# Nanobody Mutations Against a SAM Domain-Containing Protein

The target is a SAM domain-containing protein from Clupeocephala.

Target sequence: MADLEINPKNKKQRTQLDDTAPSGLPVDENHFLSGNPAHWSVEEVCQFISSLQGCEDLASQFLSQEIDGQALMLLKEEHLMSTMNIKLGPALKICASINSLKD

Starting nanobody, numbered sequentially along the chain: QVQLQESGGGLVEAGGSLRLSCLGSGLIDRIPIMGWFRQAPGKEREFVASITRVGGITNYADSVKGRFTISRDNAKNTVYLQMSSLKPEDTAVYYCAGLDYGRRTVWGQGTQVTVSS

This is the structural model for those sequences.
């Protein structure tokens, strides 16, 4: 039987993704953002952006532009830099993090 | 590093209100996302609400929208969950949680909320 039940005291005993995963992959299970990223609401996307170091201030732009999970999966650096006026550094981090979600 | 302690749980009649508090130790003001989860007996833990440190952007589970309000007071190192119009279905252990930049979730010990009819 798959582990369909989550117990906070036993979360360390669950089968998990590699805790030493490279940059862009979760180190631990992220309970705030579950399920398929393509199905995230605008608010869930904002939570994802807020969790990226150096990108916290940008979450409000994703909210105002109504970027949901489907839109997030289609975003490219051009959209971030030219349309959303996001600087290169954060734009690269966001794109790398989005790509890690697709794996 | 960060330790979370919930308080404010208890027994309340249906239709009533409670305010849960989550006091943090360490560098809670550096945790980008704080939230609340709950787990009823025999059920999986479920998301209730979250709030971002920057911008105060909130997210709520559909089952609690319009009834619960999350807020964050960084000066007091505290996150609150104001619960109104409580239903027996809200009975659960409520956990405060934080998501840090390593995408690790930090959990509190939990506080019991029991809603009687």
């Amino acid at each position: 039987m798959a582990d369909l039940e989550i117990n906070p005291k036993n979360k360390k005993q669950r089968t998990q993704l590699d805790d030493t995963a490279p940059s862009g992959l979760p180190v631990d299970e992220n309970h705030f953002l579950s399920g398929n990223p393509a199905h995230w609401s605008v608010e869930e996307v904002c939570q994802f952006i807020s969790s990226l170091q150096g990108c916290e201030d940008l979450a409000s732009q994703f909210l105002s532009q109504e970027i949901d999970g489907q839109a997030l999966m289609l975003l490219k650096e051009e959209h971030l830099m030219s349309t959303m006026n996001i600087k290169l550094g954060p734009a690269l981090k966001i794109c790398a993090s989005i790509n890690s979600l697709k794996d | 590093q960060v330790q979370l302690q919930e308080s404010g749980g208890g027994l309340v009649e249906a239709g009533g209100s409670l305010r849960l508090s989550c006091l943090g130790s360490g560098l809670i003001d550096r945790i980008p996302i704080m939230g609340w989860f709950r787990q009823a007996p025999g059920k999986e833990r479920e998301f209730v609400a979250s709030i971002t440190r920057v911008g105060g952007i909130t997210n709520y589970a559909d089952s609690v929208k319009g009834r619960f309000t999350i807020s964050r007071d960084n000066a007091k190192n505290t996150v609150y969950l104001q619960m109104s119009s409580l239903k027996p279905e809200d009975t659960a252990v409520y956990y405060c949680a934080g998501l840090d930049y390593g995408r690790r979730t930090v959990w509190g010990q939990g506080t019991q909320v029991t809603v009687s009819s």

Every structure and outcome here is computed by a structure prediction model, and none has been tested in the lab.

## Step 1: S50A with G98Q

The parent, meaning the best design so far, is the starting nanobody. Its S50, in CDR2, packs against target F32 and hydrogen-bonds to target Q47. Its G98, in CDR3, makes only light contact with F32.

How would you describe the impact of S50A plus G98Q on binding?

Prediction: Negative, most likely, and by a wide margin. The parent stays.

A50 keeps only a backbone hydrogen bond to Q47, and Q98 finds no lasting contact. The binder shifts on the target, and N59, A97 and L99 lose contacts with E43, F32 and N30. Alanine has no hydroxyl to replace serine's, which may contribute, but the two mutations cannot be separated.

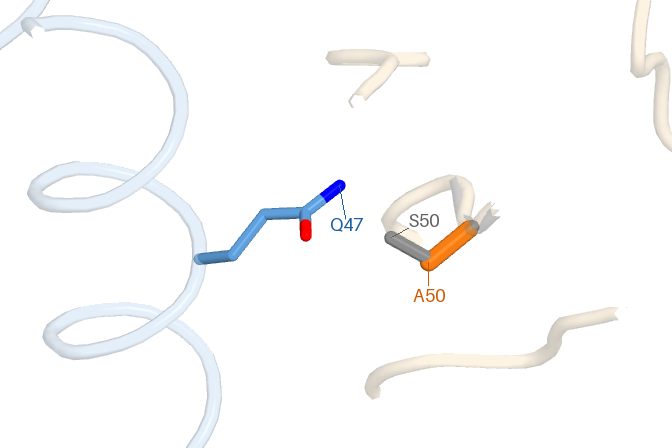
Close-up of S50A, with the old side chain gray, the new one orange and target residue Q47 blue; the old binder is laid onto the new pose. These views use one predicted model apiece and draw its polar contacts as dashes; some don't hold up in repeat predictions, and the text doesn't count them.

## Step 2: S50D with Y101F

S50 is the residue from step 1. Y101, in CDR3, packs on target L52, Q53 and E56, and also hydrogen-bonds to E56.

If we make S50D and Y101F together, do we lose affinity?

Prediction: Yes, affinity falls, and heavily. The parent is unchanged.

The model gives no reliable complex, so there are no new contacts to read. Phenylalanine lacks tyrosine's hydroxyl and aspartate adds a negative charge; either change could hurt, and the pair doesn't show which does.

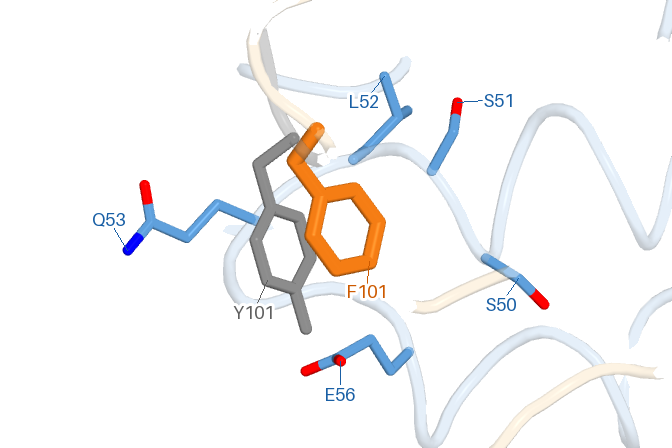
Close-up of Y101F, laid onto the earlier design's pose, with target residues S50, S51, L52, Q53 and E56.

## Step 3: G35K

G35 sits in CDR1 and just grazes target F32.

Predict the outcome of G35K on complex formation with the target.

Prediction: Complex formation is strongly disfavoured. The parent stays as it was.

No dependable placement of the binder emerges. A likely reason is size: lysine puts a long, charged side chain where glycine has none.

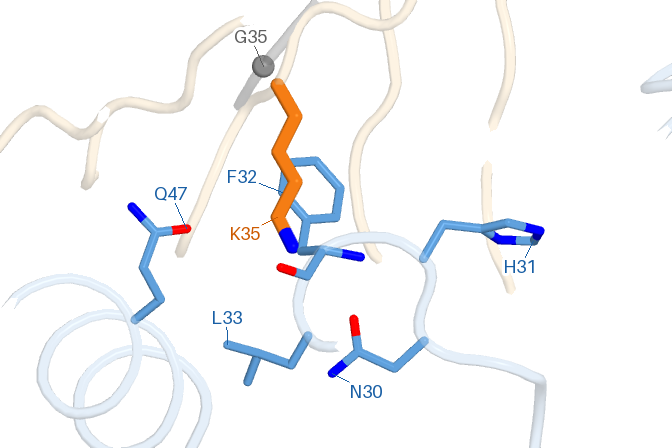
Close-up of G35K, laid onto the earlier design's pose, with target residues N30, H31, F32, L33 and Q47.

## Step 4: P32F

P32, also in CDR1, lies lightly against target S50, S51 and E56.

How would you describe the impact of P32F on binding?

Prediction: Negative, most likely, and the drop is large. The parent is kept.

Again the modelled complex is too uncertain to interpret. Phenylalanine is much bulkier than proline, and it may not fit in this space.

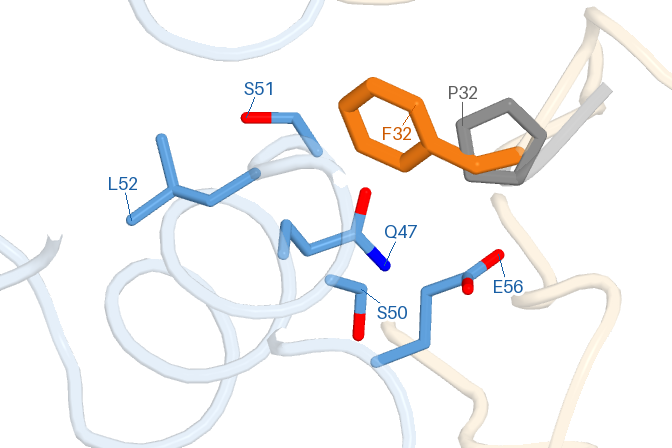
Close-up of P32F, laid onto the earlier design's pose, with target residues Q47, S50, S51, L52 and E56.

## Step 5: R103Y

R103, in CDR3, packs on target F48.

If we make R103Y, do we lose affinity?

Prediction: No, affinity is kept at about the same level. With no gain, the parent remains.

Y103 packs on target P26 instead, the binder shifts, and P32 now packs on S51. One contact is traded for another, which may be why little changes overall.

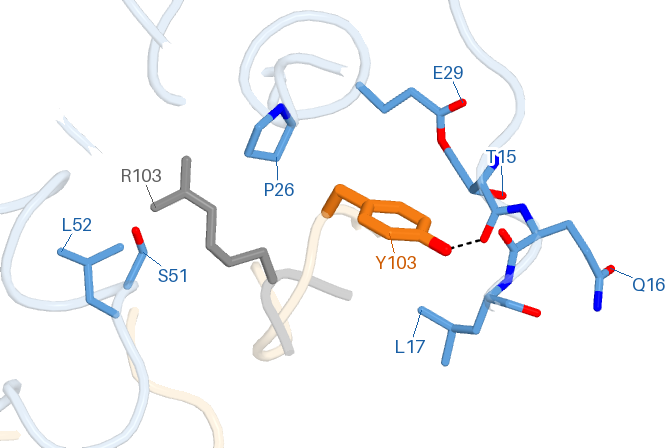
Close-up of R103Y, with target residues T15, Q16, L17, P26, E29, S51 and L52.

## Step 6: T58H with G102D

T58, in CDR2, only brushes target E43. G102, in CDR3, has no steady contact with the target.

Predict the outcome of T58H plus G102D on complex formation with the target.

Prediction: Complex formation is favoured. Both mutations are carried into the new parent.

The contacts don't explain the gain. H58 still only brushes E43, D102 touches nothing steadily, and I33 even loses its packing on target S50. Which mutation helps, or whether both do, is unresolved.

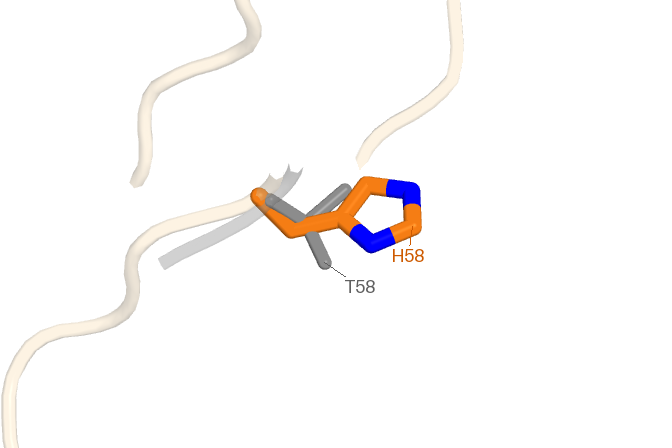
Close-up of T58H, where no target residue is close enough to be drawn.

## Step 7: I33L

In this parent, I33 of CDR1 packs on target F32 and Q47.

How would you describe the impact of I33L on binding?

Prediction: Negligible, most likely. The parent stays.

L33 packs on the same two residues. The binder shifts, so R53 gains a salt bridge with E56 and S50 a backbone hydrogen bond to Q47, while V54 loses D57 and N59 loses E43. Isoleucine and leucine are similar in size and greasiness, which probably explains the even result.

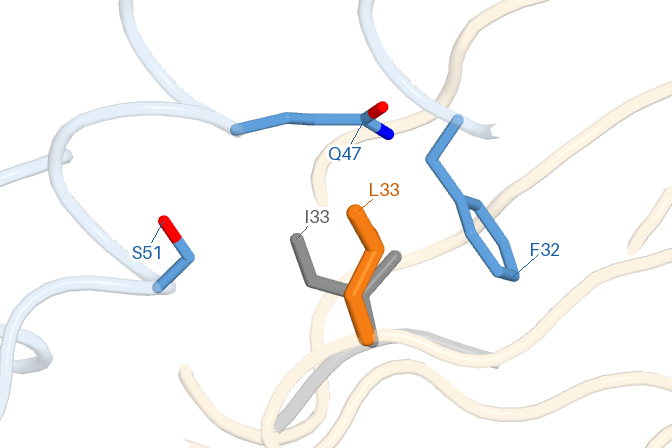
Close-up of I33L, with target residues F32, Q47 and S51.

## Step 8: V54I with Y101W

V54, in CDR2, packs on target E56 and D57. Y101 now packs on S51, L52, Q53 and E56, and hydrogen-bonds to E56.

If we make V54I and Y101W together, do we lose affinity?

Prediction: Yes, affinity falls a long way. The parent is unchanged.

I54 keeps both of valine's contacts. W101 keeps only Q53 and E56, without the hydrogen bond; the binder shifts and N59 loses E43. The lost contacts point towards tryptophan, which lacks tyrosine's hydroxyl, but the mutations were not tried apart.

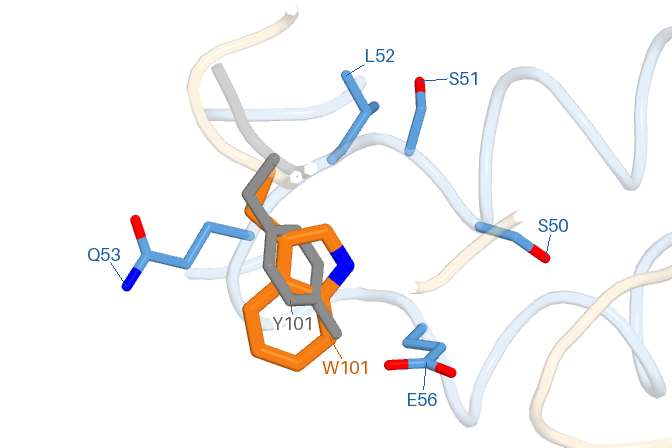
Close-up of Y101W, with target residues S50, S51, L52, Q53 and E56.

## Step 9: R103V

R103 now packs on target L25.

Predict the outcome of R103V on complex formation with the target.

Prediction: Complex formation is disfavoured, though not drastically. The parent is retained.

V103 packs on target N30 instead, and R53 gains a salt bridge with E56. These contacts don't account for the drop. Valine is smaller than either arginine or tyrosine, so lost reach is one possibility.

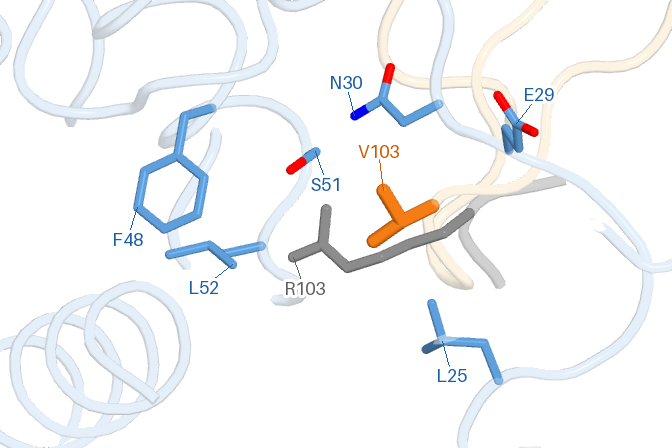
Close-up of R103V, with target residues L25, E29, N30, F48, S51 and L52.

## Step 10: N59S

N59, in CDR2, packs on target E43.

How would you describe the impact of N59S on binding?

Prediction: Negligible, most likely. The parent keeps its asparagine.

The shorter S59 makes only loose contact with E43, E44 and Q47. It is still small and polar, and the packing on E43 seems to carry little weight.

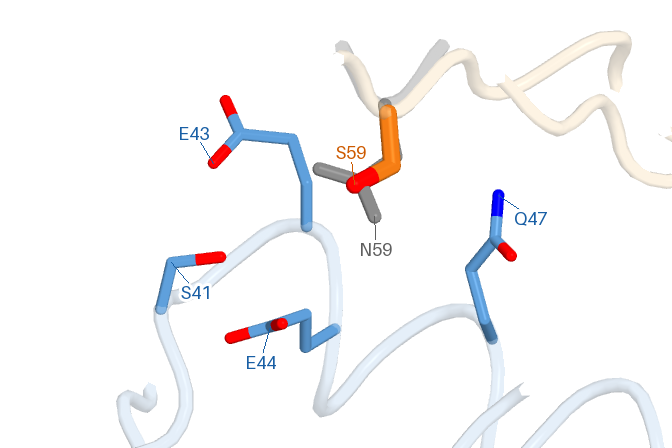
Close-up of N59S, with target residues S41, E43, E44 and Q47.

## Step 11: V54L

V54 packs on target E56 and D57, as before.

If we make V54L, do we lose affinity?

Prediction: Yes, affinity falls sharply. The parent stays.

L54 holds E56 but loses D57. The binder shifts: I57 swaps L63 for E43, and N59 lets go of E43. R53 gains a salt bridge with E56, evidently not enough to compensate. Leucine is longer than valine and may fit poorly here.

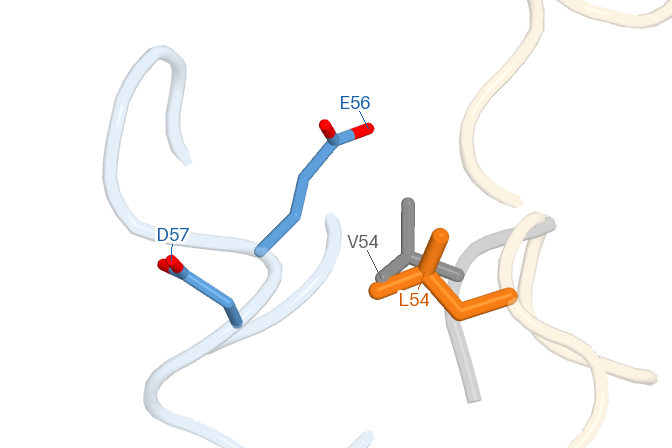
Close-up of V54L, with target residues E56 and D57; the old binder is laid onto the new pose.

## Step 12: G35Y

G35 still does no more than graze target F32.

Predict the outcome of G35Y on complex formation with the target.

Prediction: Complex formation is strongly disfavoured. The parent is unchanged.

The model cannot place the binder with confidence. As with lysine, a large side chain replaces none at all, and crowding is the likely trouble.

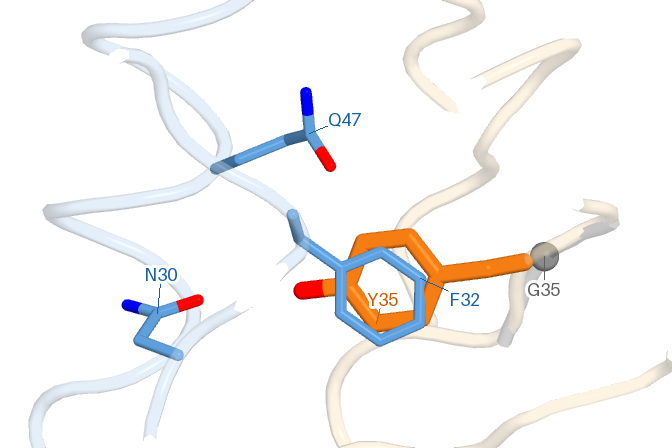
Close-up of G35Y, laid onto the earlier design's pose, with target residues N30, F32 and Q47.

## Step 13: I57L

I57, in CDR2, packs on target C46, A59 and L63.

How would you describe the impact of I57L on binding?

Prediction: Positive, most likely. I57L joins T58H and G102D in the new parent.

L57 keeps C46 and A59, gives up L63 and gains a backbone hydrogen bond to Q47, while N59 now packs on Q47 too. Leucine stays greasy but is shaped differently, which may let the loop sit better.

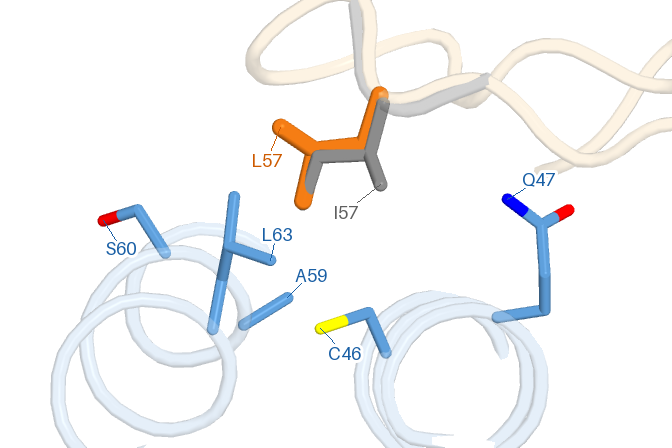
Close-up of I57L, with target residues C46, Q47, A59, S60 and L63; the old binder is laid onto the new pose.

## Step 14: G55E

G55, in CDR2, has no steady contact with the target.

If we make G55E, do we lose affinity?

Prediction: No, we gain it. G55E is carried forward with the three earlier mutations.

E55 packs on target D57 and S60, and hydrogen-bonds to S60's side chain and to the backbone of A59 and S60. L57 also gains packing on S60. The likely reason is that a polar side chain now bonds where glycine offered none.

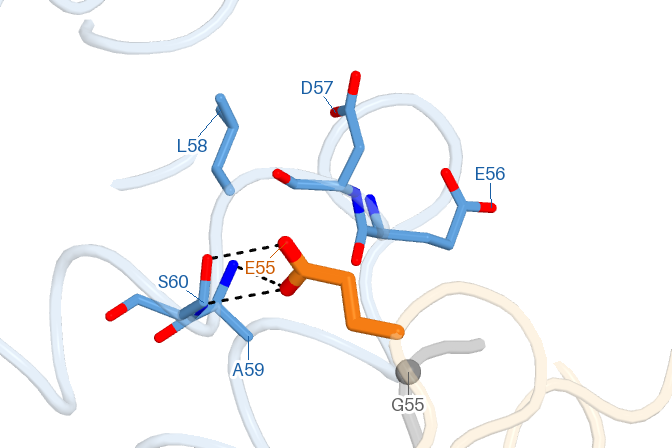
Close-up of G55E, with target residues E56, D57, L58, A59 and S60.

## Step 15: R30H

R30, in CDR1, lightly touches target Q53.

Predict the outcome of R30H on complex formation with the target.

Prediction: Complex formation is left about as it was. The parent keeps R30.

H30 has no steady contact with the target. So little was touching before that there was probably little to lose.

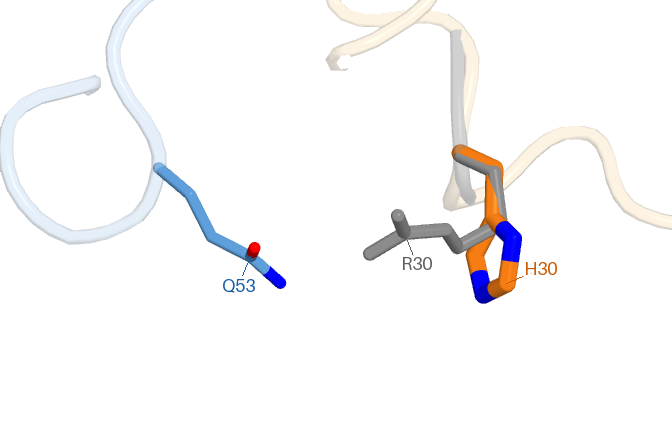
Close-up of R30H, with target residue Q53.

## Step 16: L57E

L57, brought in at step 13, packs on target C46, A59 and S60.

How would you describe the impact of L57E on binding?

Prediction: Negative, most likely, and severely so. The parent keeps leucine.

No trustworthy complex is modelled. Glutamate puts a charge where a greasy side chain was packed, a plausible cause.

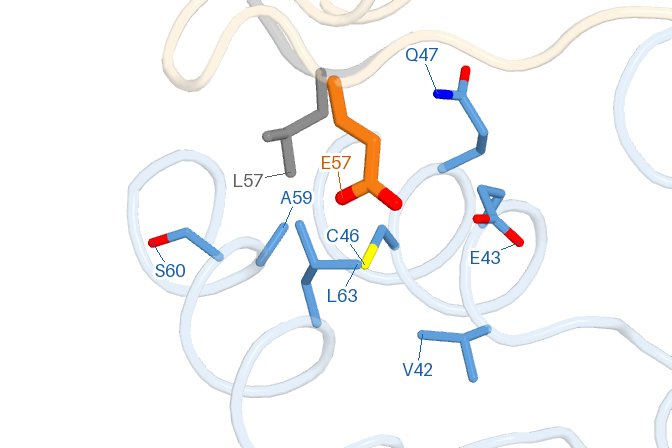
Close-up of L57E, laid onto the earlier design's pose, with target residues V42, E43, C46, Q47, A59, S60 and L63.

## Step 17: G35Q

G35 is in its usual place, in slight contact with target F32.

If we make G35Q, do we lose affinity?

Prediction: Yes, affinity falls steeply. The parent stands.

The binding pose is once more too uncertain to read. Glutamine is uncharged, unlike lysine, and not aromatic, unlike tyrosine, so bulk remains the simplest explanation.

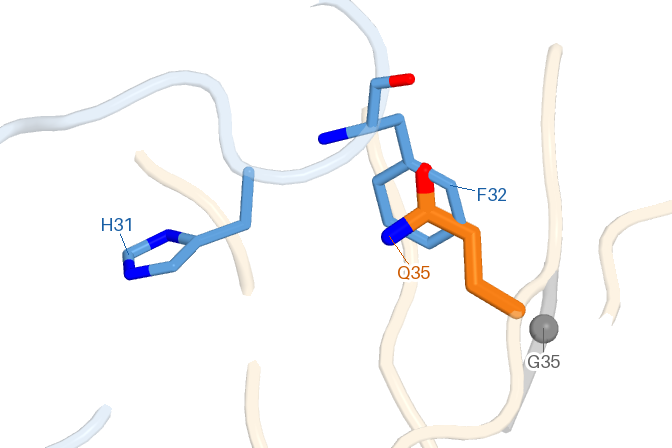
Close-up of G35Q, laid onto the earlier design's pose, with target residues H31 and F32.

## The Best Design

The best design carries T58H, G102D, I57L and G55E, and is predicted to bind far better than the starting nanobody.

Best design sequence: QVQLQESGGGLVEAGGSLRLSCLGSGLIDRIPIMGWFRQAPGKEREFVASITRVEGLHNYADSVKGRFTISRDNAKNTVYLQMSSLKPEDTAVYYCAGLDYDRRTVWGQGTQVTVSS

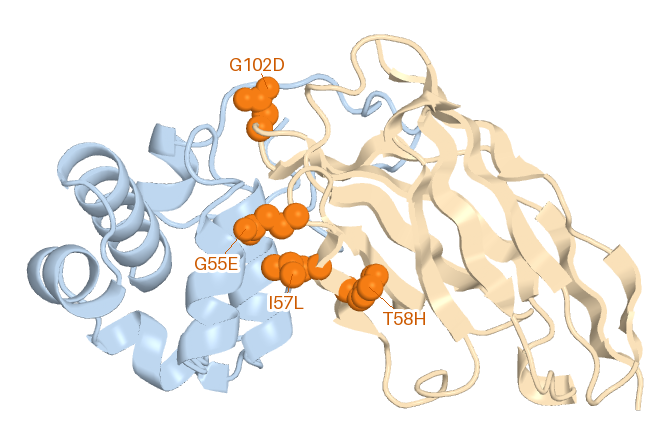
The whole final complex, with the target pale blue, the binder pale orange and the side chains that differ from the start shown as orange spheres.

## What This Target Wants From a Binder

The predictions favor a greasy surface around target F32, supplied by I33, F37, A97 and L99, with F37 and W107 against H31. Position 33 accepts isoleucine or leucine. Position 57 wants a greasy side chain beside C46 and A59, with leucine ahead of isoleucine and glutamate to be avoided.

Polar groups matter at particular points. Glutamate at 55 is favored for its hydrogen bonds around A59 and S60. S50 bonds to Q47 and Y101 to E56; keeping both is sensible, though their replacements were only tried in pairs.

Some positions leave little room. G35 tolerates none of the three larger residues tried, P32 should not become phenylalanine, and V54 should not become leucine. Positions 30 and 59 are more forgiving, at least towards histidine and serine. Position 103 takes tyrosine but does worse with valine. T58H and G102D help as a pair, for reasons the contacts don't reveal.